# Reading a Minibinder Interface on a Response Regulator

Target, a response regulator from Aggregatilinea (possibly one domain of it): MLKVERMATILIIEDELVLQRTLRRLLELEGHIVIAADNGIHGVKAAQEHKPDLIFCDIRMPALDGYGTLARLQQSQATASIPFVFMTAKASRTDIEQGLSLGIDNYLTKPFEASELLTIVNDKLYPG

Starting design, a 64-residue minibinder: QSLIDILREPLIRALNLYNRVKARARENGSPEEEEKVPPIAELLPRIIESLDEAEERAARRRAQ

The binder's two helices meet a target surface with nonpolar residues such as V18, L26, L29 and P111, alongside charged E16, R21, R25, E30 and E113. All structures and binding changes here are computed, not measured in a lab. Each variant is made from, and compared with, the working design, meaning the best so far.

## 1. L51I

Binder L51, in helix 2, rests against target R25 and L29. Assume L51I is introduced. Is binding predicted to drop?

Result: No, it is predicted to rise, and L51I enters the working design. I51 keeps L29 but leaves R25. Its branched shape may fit better, though the contacts do not explain the gain.

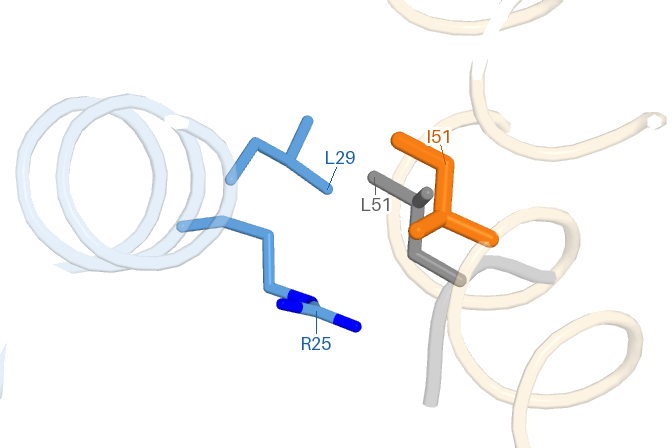
L51I beside target R25 and L29, with the old side chain gray, the new one orange and target residues blue. Here and below, any dashes link polar atoms that lie close in one sampled model; the discussion ignores those that don't recur across predictions.

## 2. S2T/L17R/A41G

Binder S2 (loop) and L17 (helix 1) have no lasting target contact, while A41 (helix 2) grazes target V18. Claim: S2T/L17R/A41G leaves predicted binding about unchanged. True or false?

Result: False; it is far weaker. None of the new residues holds a target contact. Glycine may loosen helix 2, or R17 may disturb the fold.

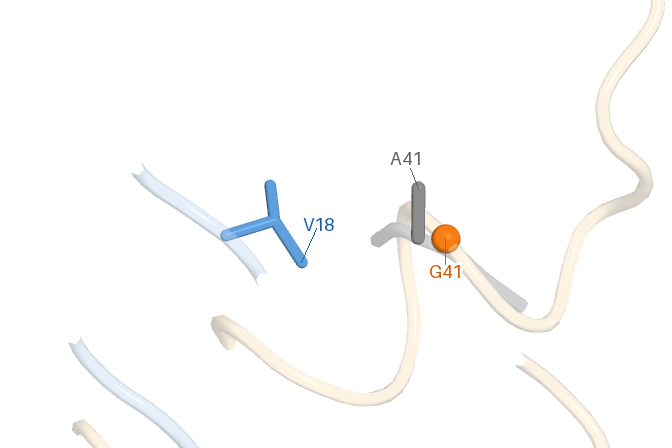
A41G near target V18.

## 3. N19L/N28R/D52N

In binder helix 1, N19 touches target P111 and hydrogen-bonds to the F112 backbone; N28 makes no regular contact. Binder D52, in helix 2, forms a salt bridge with target R25. Say whether N19L/N28R/D52N raises predicted binding.

Result: It doesn't; it lowers it. Binder L19 meets target L19, P111 and F112, R28 stays clear, and N52 hydrogen-bonds to R25. Binder I48 also loses target R21. Giving up the charge pair is a plausible, unisolated cause.

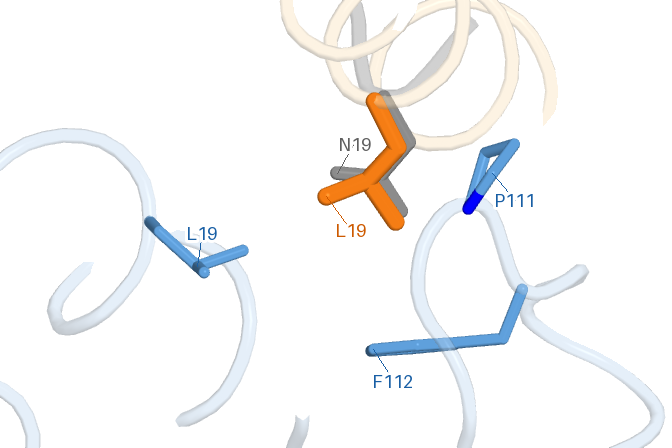
Binder N19L beside target L19, P111 and F112.

## 4. L11F/I12F/A23Y

Along binder helix 1, L11 touches target T22 and L26, I12 touches L26 and A114, and A23 touches P111. Assume L11F/I12F/A23Y is introduced. Is binding predicted to drop?

Result: Yes, steeply, and no reliable complex emerges. The aromatic rings may be too bulky for this close-fitting face.

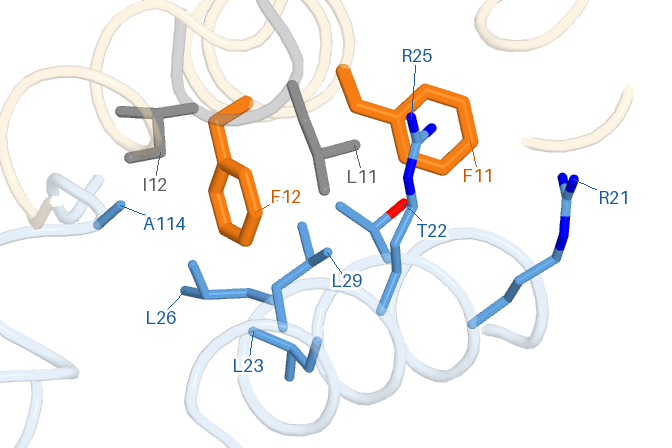
I12F and L11F near target T22, L26 and A114.

## 5. K22R/A23G/L44I

Binder K22 (helix 1) pairs with target E16, A23 touches P111, and L44 (helix 2) lies against V18 and T22. Claim: K22R/A23G/L44I and the working design are predicted to bind about equally. True or false?

Result: False; the variant is predicted to bind far worse. R22 keeps the salt bridge, but G23 loses P111 and I44 only brushes its partners. Looser packing or a glycine-weakened helix could be responsible.

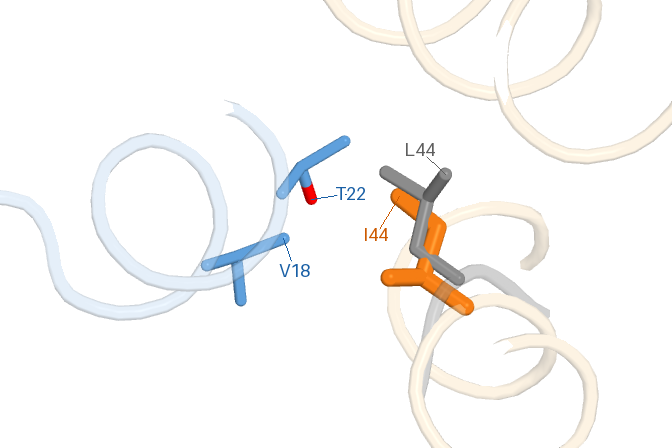
L44I beside target V18 and T22.

## 6. I12K/L44F/E55Q

Binder I12 contacts target L26 and A114, L44 contacts V18 and T22, and E55 (helix 2) forms a salt bridge with R25. Say whether I12K/L44F/E55Q raises predicted binding.

Result: It doesn't; it lowers it sharply, leaving the binder's placement uncertain. Charge on a nonpolar patch, added bulk and a lost charge pair could each contribute.

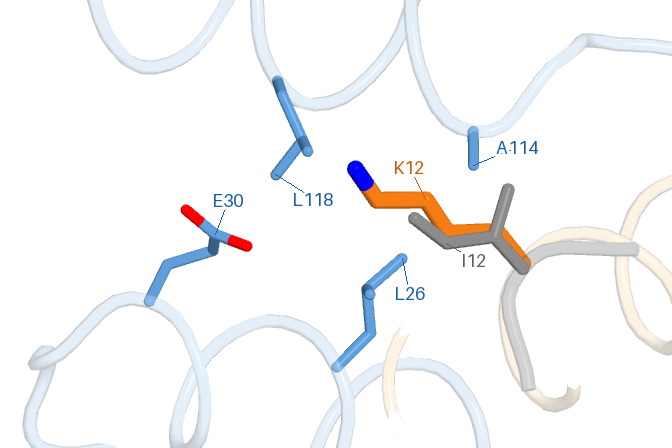
I12K near target L26, E30, A114 and L118.

## 7. E33A

Binder E33, in helix 2, has no persistent target contact. Assume E33A is introduced. Is binding predicted to drop?

Result: Yes, it is predicted to drop. A33 also stays clear, while binder R8 gains a hydrogen bond to the target's L29 backbone. These contacts do not account for the decline.

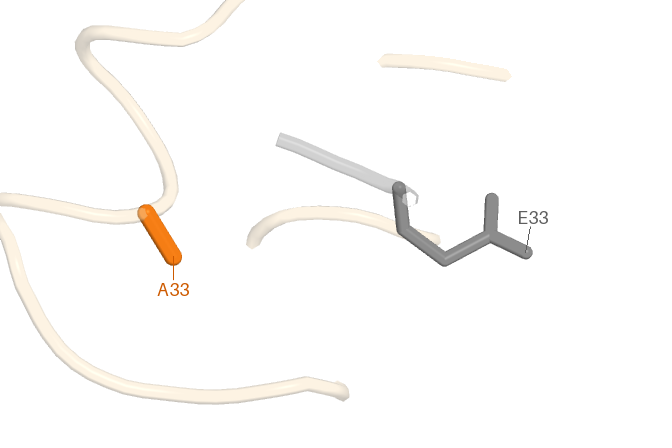
E33A, with the old binder overlaid on the new pose and no target residue close enough to draw.

## 8. L11A/L15F/I48Q

Binder L11 touches target T22 and L26, L15 (helix 1) touches T22, and I48 (helix 2) spans R21, T22 and R25. Claim: L11A/L15F/I48Q leaves predicted binding about unchanged. True or false?

Result: False; it falls greatly, with no dependable docking arrangement. Shrinking one side chain, enlarging another and making a third polar probably spoils the fit around T22.

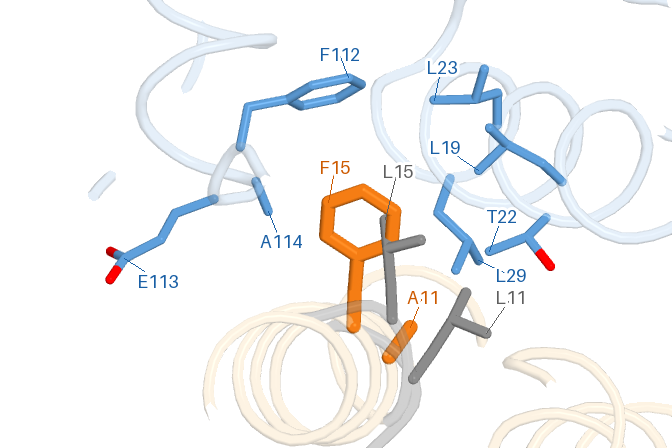
L15F and L11A near target T22, L23, L29 and A114.

## 9. E55Y

Binder E55 pairs with target R25. Say whether E55Y raises predicted binding.

Result: It doesn't; it lowers it greatly. Y55 now leans on target L29. Binder I4, L15 and D52 gain target L29, L23 and R21, respectively. The added contacts apparently cannot replace the salt bridge to R25.

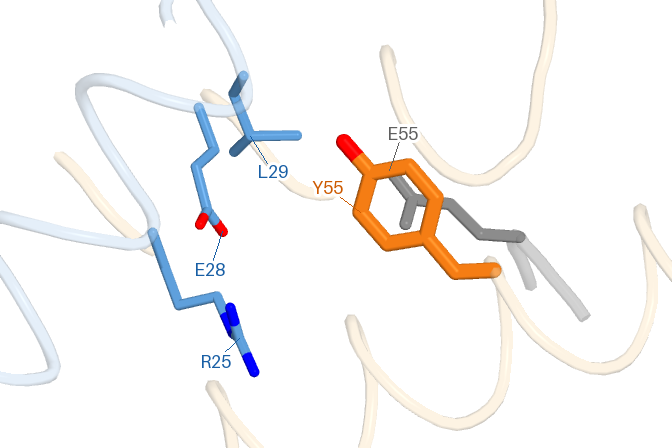
E55Y beside target R25, E28 and L29.

## 10. N19L

Binder N19 touches target P111 and hydrogen-bonds to the F112 backbone. Assume N19L alone is introduced. Is binding predicted to drop?

Result: No, it is predicted to stay about level, and the working design stands. The leucine nestles against target L19, P111 and F112, plausibly offsetting the lost hydrogen bond. This points to N28R or D52N as the trouble in variant 3.

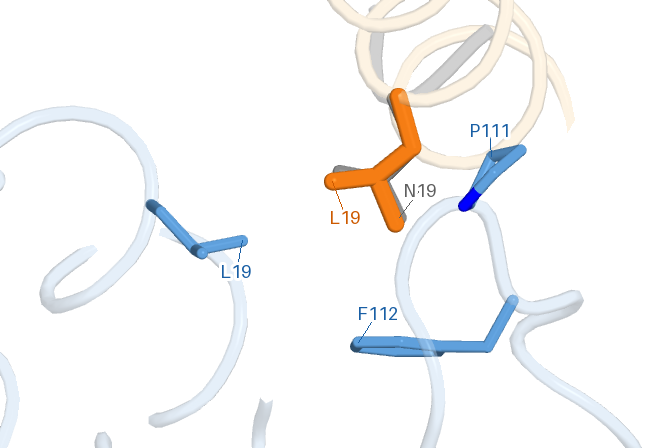
Binder N19L with target L19, P111 and F112.

## 11. N19L/E35R/D52G

Binder N19 contacts target P111 and F112, E35 (helix 2) has no stable contact, and D52 pairs with R25. Claim: N19L/E35R/D52G and the working design are predicted to bind about equally. True or false?

Result: False; the variant is predicted to bind worse. The leucine sits as in variant 10, R35 stays clear, and G52 only skims target R25. Both variants lacking D52 decline, suggesting its charge matters, though neither isolates it.

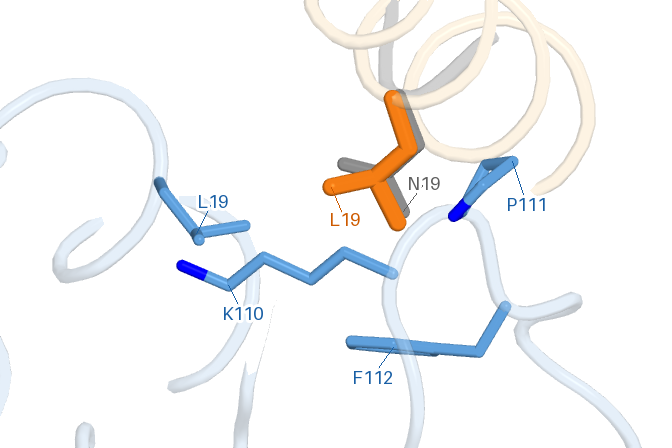
Binder N19L near target L19, K110, P111 and F112.

## 12. Q64N

Binder Q64, in the terminal loop, makes no consistent target contact. Say whether Q64N raises predicted binding.

Result: It doesn't; predicted binding is essentially flat, and Q64 stays. N64 also remains off the target, so shortening this amide probably changes little.

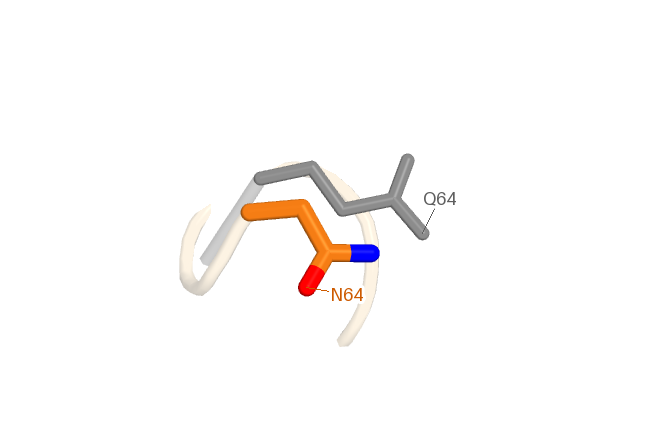
Q64N, with no target residue close enough to draw.

## 13. R8M

Binder R8, in helix 1, forms a salt bridge with target E30. Assume R8M is introduced. Is binding predicted to drop?

Result: Yes, severely, and the binder cannot be placed with confidence. Methionine is long but uncharged, suggesting that the charge pair anchors this end of the helix.

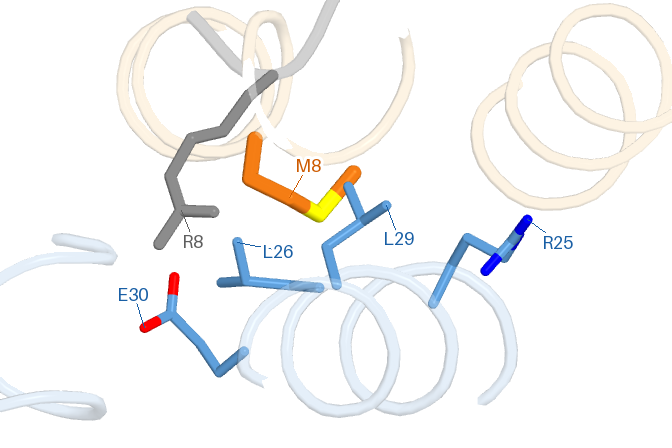
R8M overlaid on the earlier design's pose, near target R25, L26, L29 and E30.

## 14. I48Y

Binder I48 lies across target R21, T22 and R25. Claim: I48Y leaves predicted binding about unchanged. True or false?

Result: False; it is far weaker, with no trustworthy bound structure. The spot probably suits a compact nonpolar side chain, which neither tyrosine nor the earlier glutamine supplies.

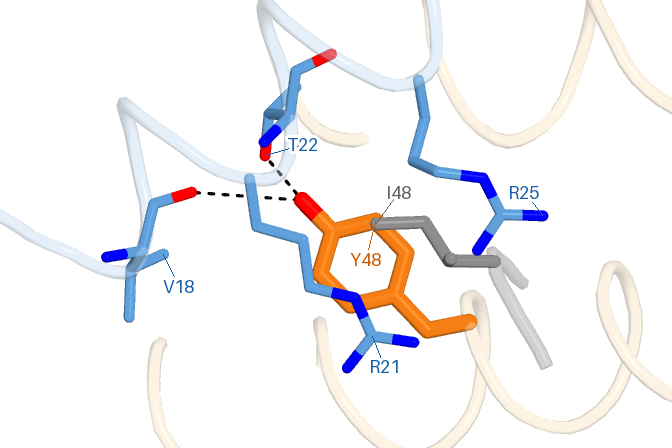
I48Y near target V18, R21, T22 and R25.

## 15. R8Q

Binder R8 pairs with target E30. Say whether R8Q raises predicted binding.

Result: It doesn't; it lowers it drastically, and the binding mode is unresolved. Glutamine can hydrogen-bond, but it apparently cannot replace arginine's charge and reach.

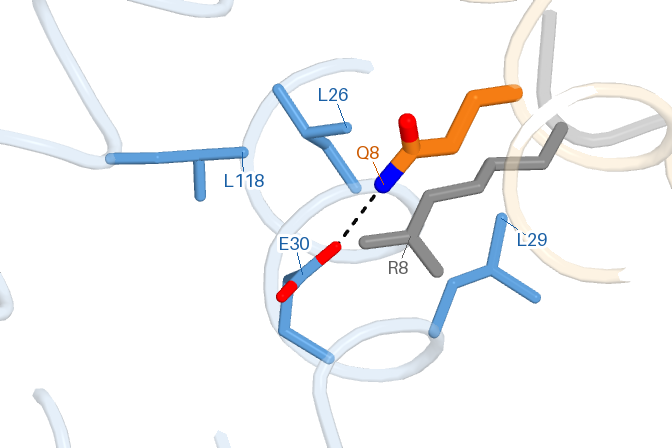
R8Q near target L26, L29, E30 and L118.

## 16. N19L/K22M/P45D

Binder N19 contacts target P111 and F112, K22 pairs with E16, and P45 (helix 2) has no sustained contact. Assume N19L/K22M/P45D is introduced. Is binding predicted to drop?

Result: No, it is predicted to rise, and all three mutations join the working design. The leucine meets target L19, P111 and F112, M22 only grazes E16, and D45 forms a salt bridge with R21. Binder R20 gains target P111, and binder A41 settles against target V18. Since N19L alone is neutral, the new salt bridge or the removal of proline may help, but neither P45D nor K22M is tested separately.

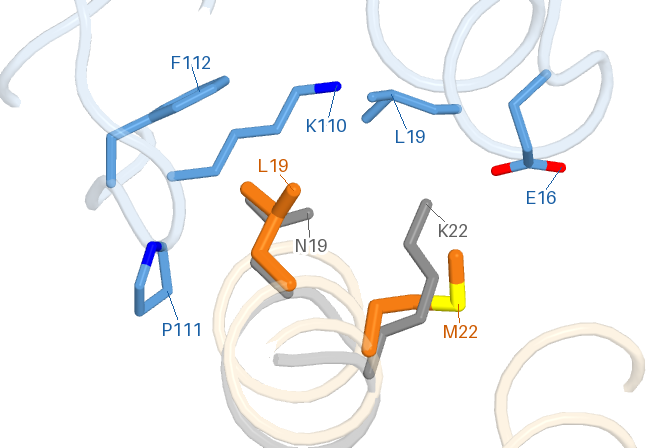
Binder N19L and K22M beside target E16, L19, P111 and F112.

## 17. R8A/L44K/E55Q

Binder R8 and E55 pair with target E30 and R25, respectively, and L44 covers V18 and T22. Claim: R8A/L44K/E55Q and the working design are predicted to bind about equally. True or false?

Result: False; the variant is predicted to bind far worse and yields no convincing complex. Removing these charge pairs while putting lysine on a nonpolar patch gives several likely causes.

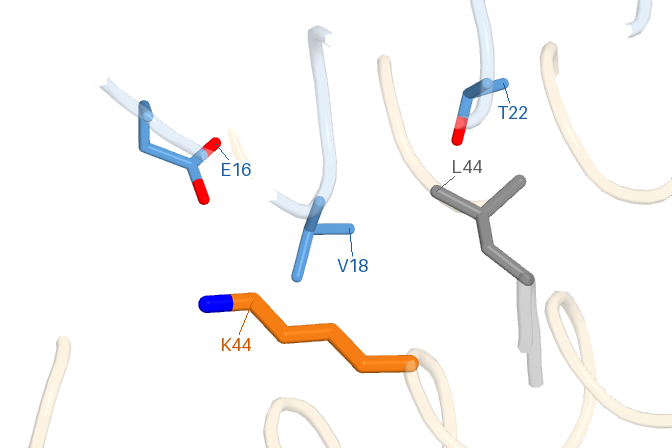
L44K overlaid on the earlier design's pose, near target E16, V18 and T22.

## The final design

The best design, variant 16, carries N19L/K22M/P45D/L51I. It has a confidently modelled interface and is predicted to bind far better than the start.

Final sequence: QSLIDILREPLIRALNLYLRVMARARENGSPEEEEKVPPIAELLDRIIESIDEAEERAARRRAQ

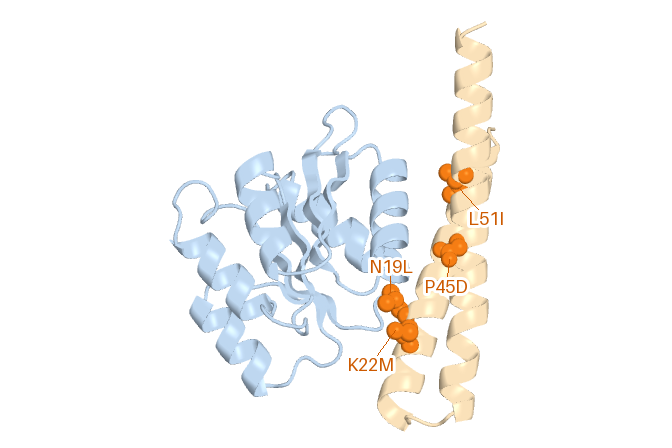
The final complex, with the target pale blue, the binder pale orange and side chains that differ from the start as orange spheres.

## What this target wants

The predictions favor a nonpolar center bordered by complementary charges. Binder R8 facing target E30 and binder E55 facing target R25 have the clearest support, from single mutations. Acidic binder D52 and D45, facing target R25 and R21, also belong to the favored design, though their evidence comes from combined changes.

In the center, the predictions favor aliphatic side chains: binder L11, I12 and L15 over target T22, L23, L26 and A114; binder L44 and I48 along target V18 to R25; and binder I51 on target L29. Of these, only positions 48 and 51 are tested alone. Binder position 19 accepts asparagine or leucine. Binder N16, Y18 and R20 add polar contacts to target E16, E113 and A114, but are never varied.

The predictions argue against removing the charge at binder positions 8 or 55 and against tyrosine at 48. Less directly, they discourage aromatic or charged residues in the center and glycine in the helices. Even a residue away from the target, such as binder E33, can matter.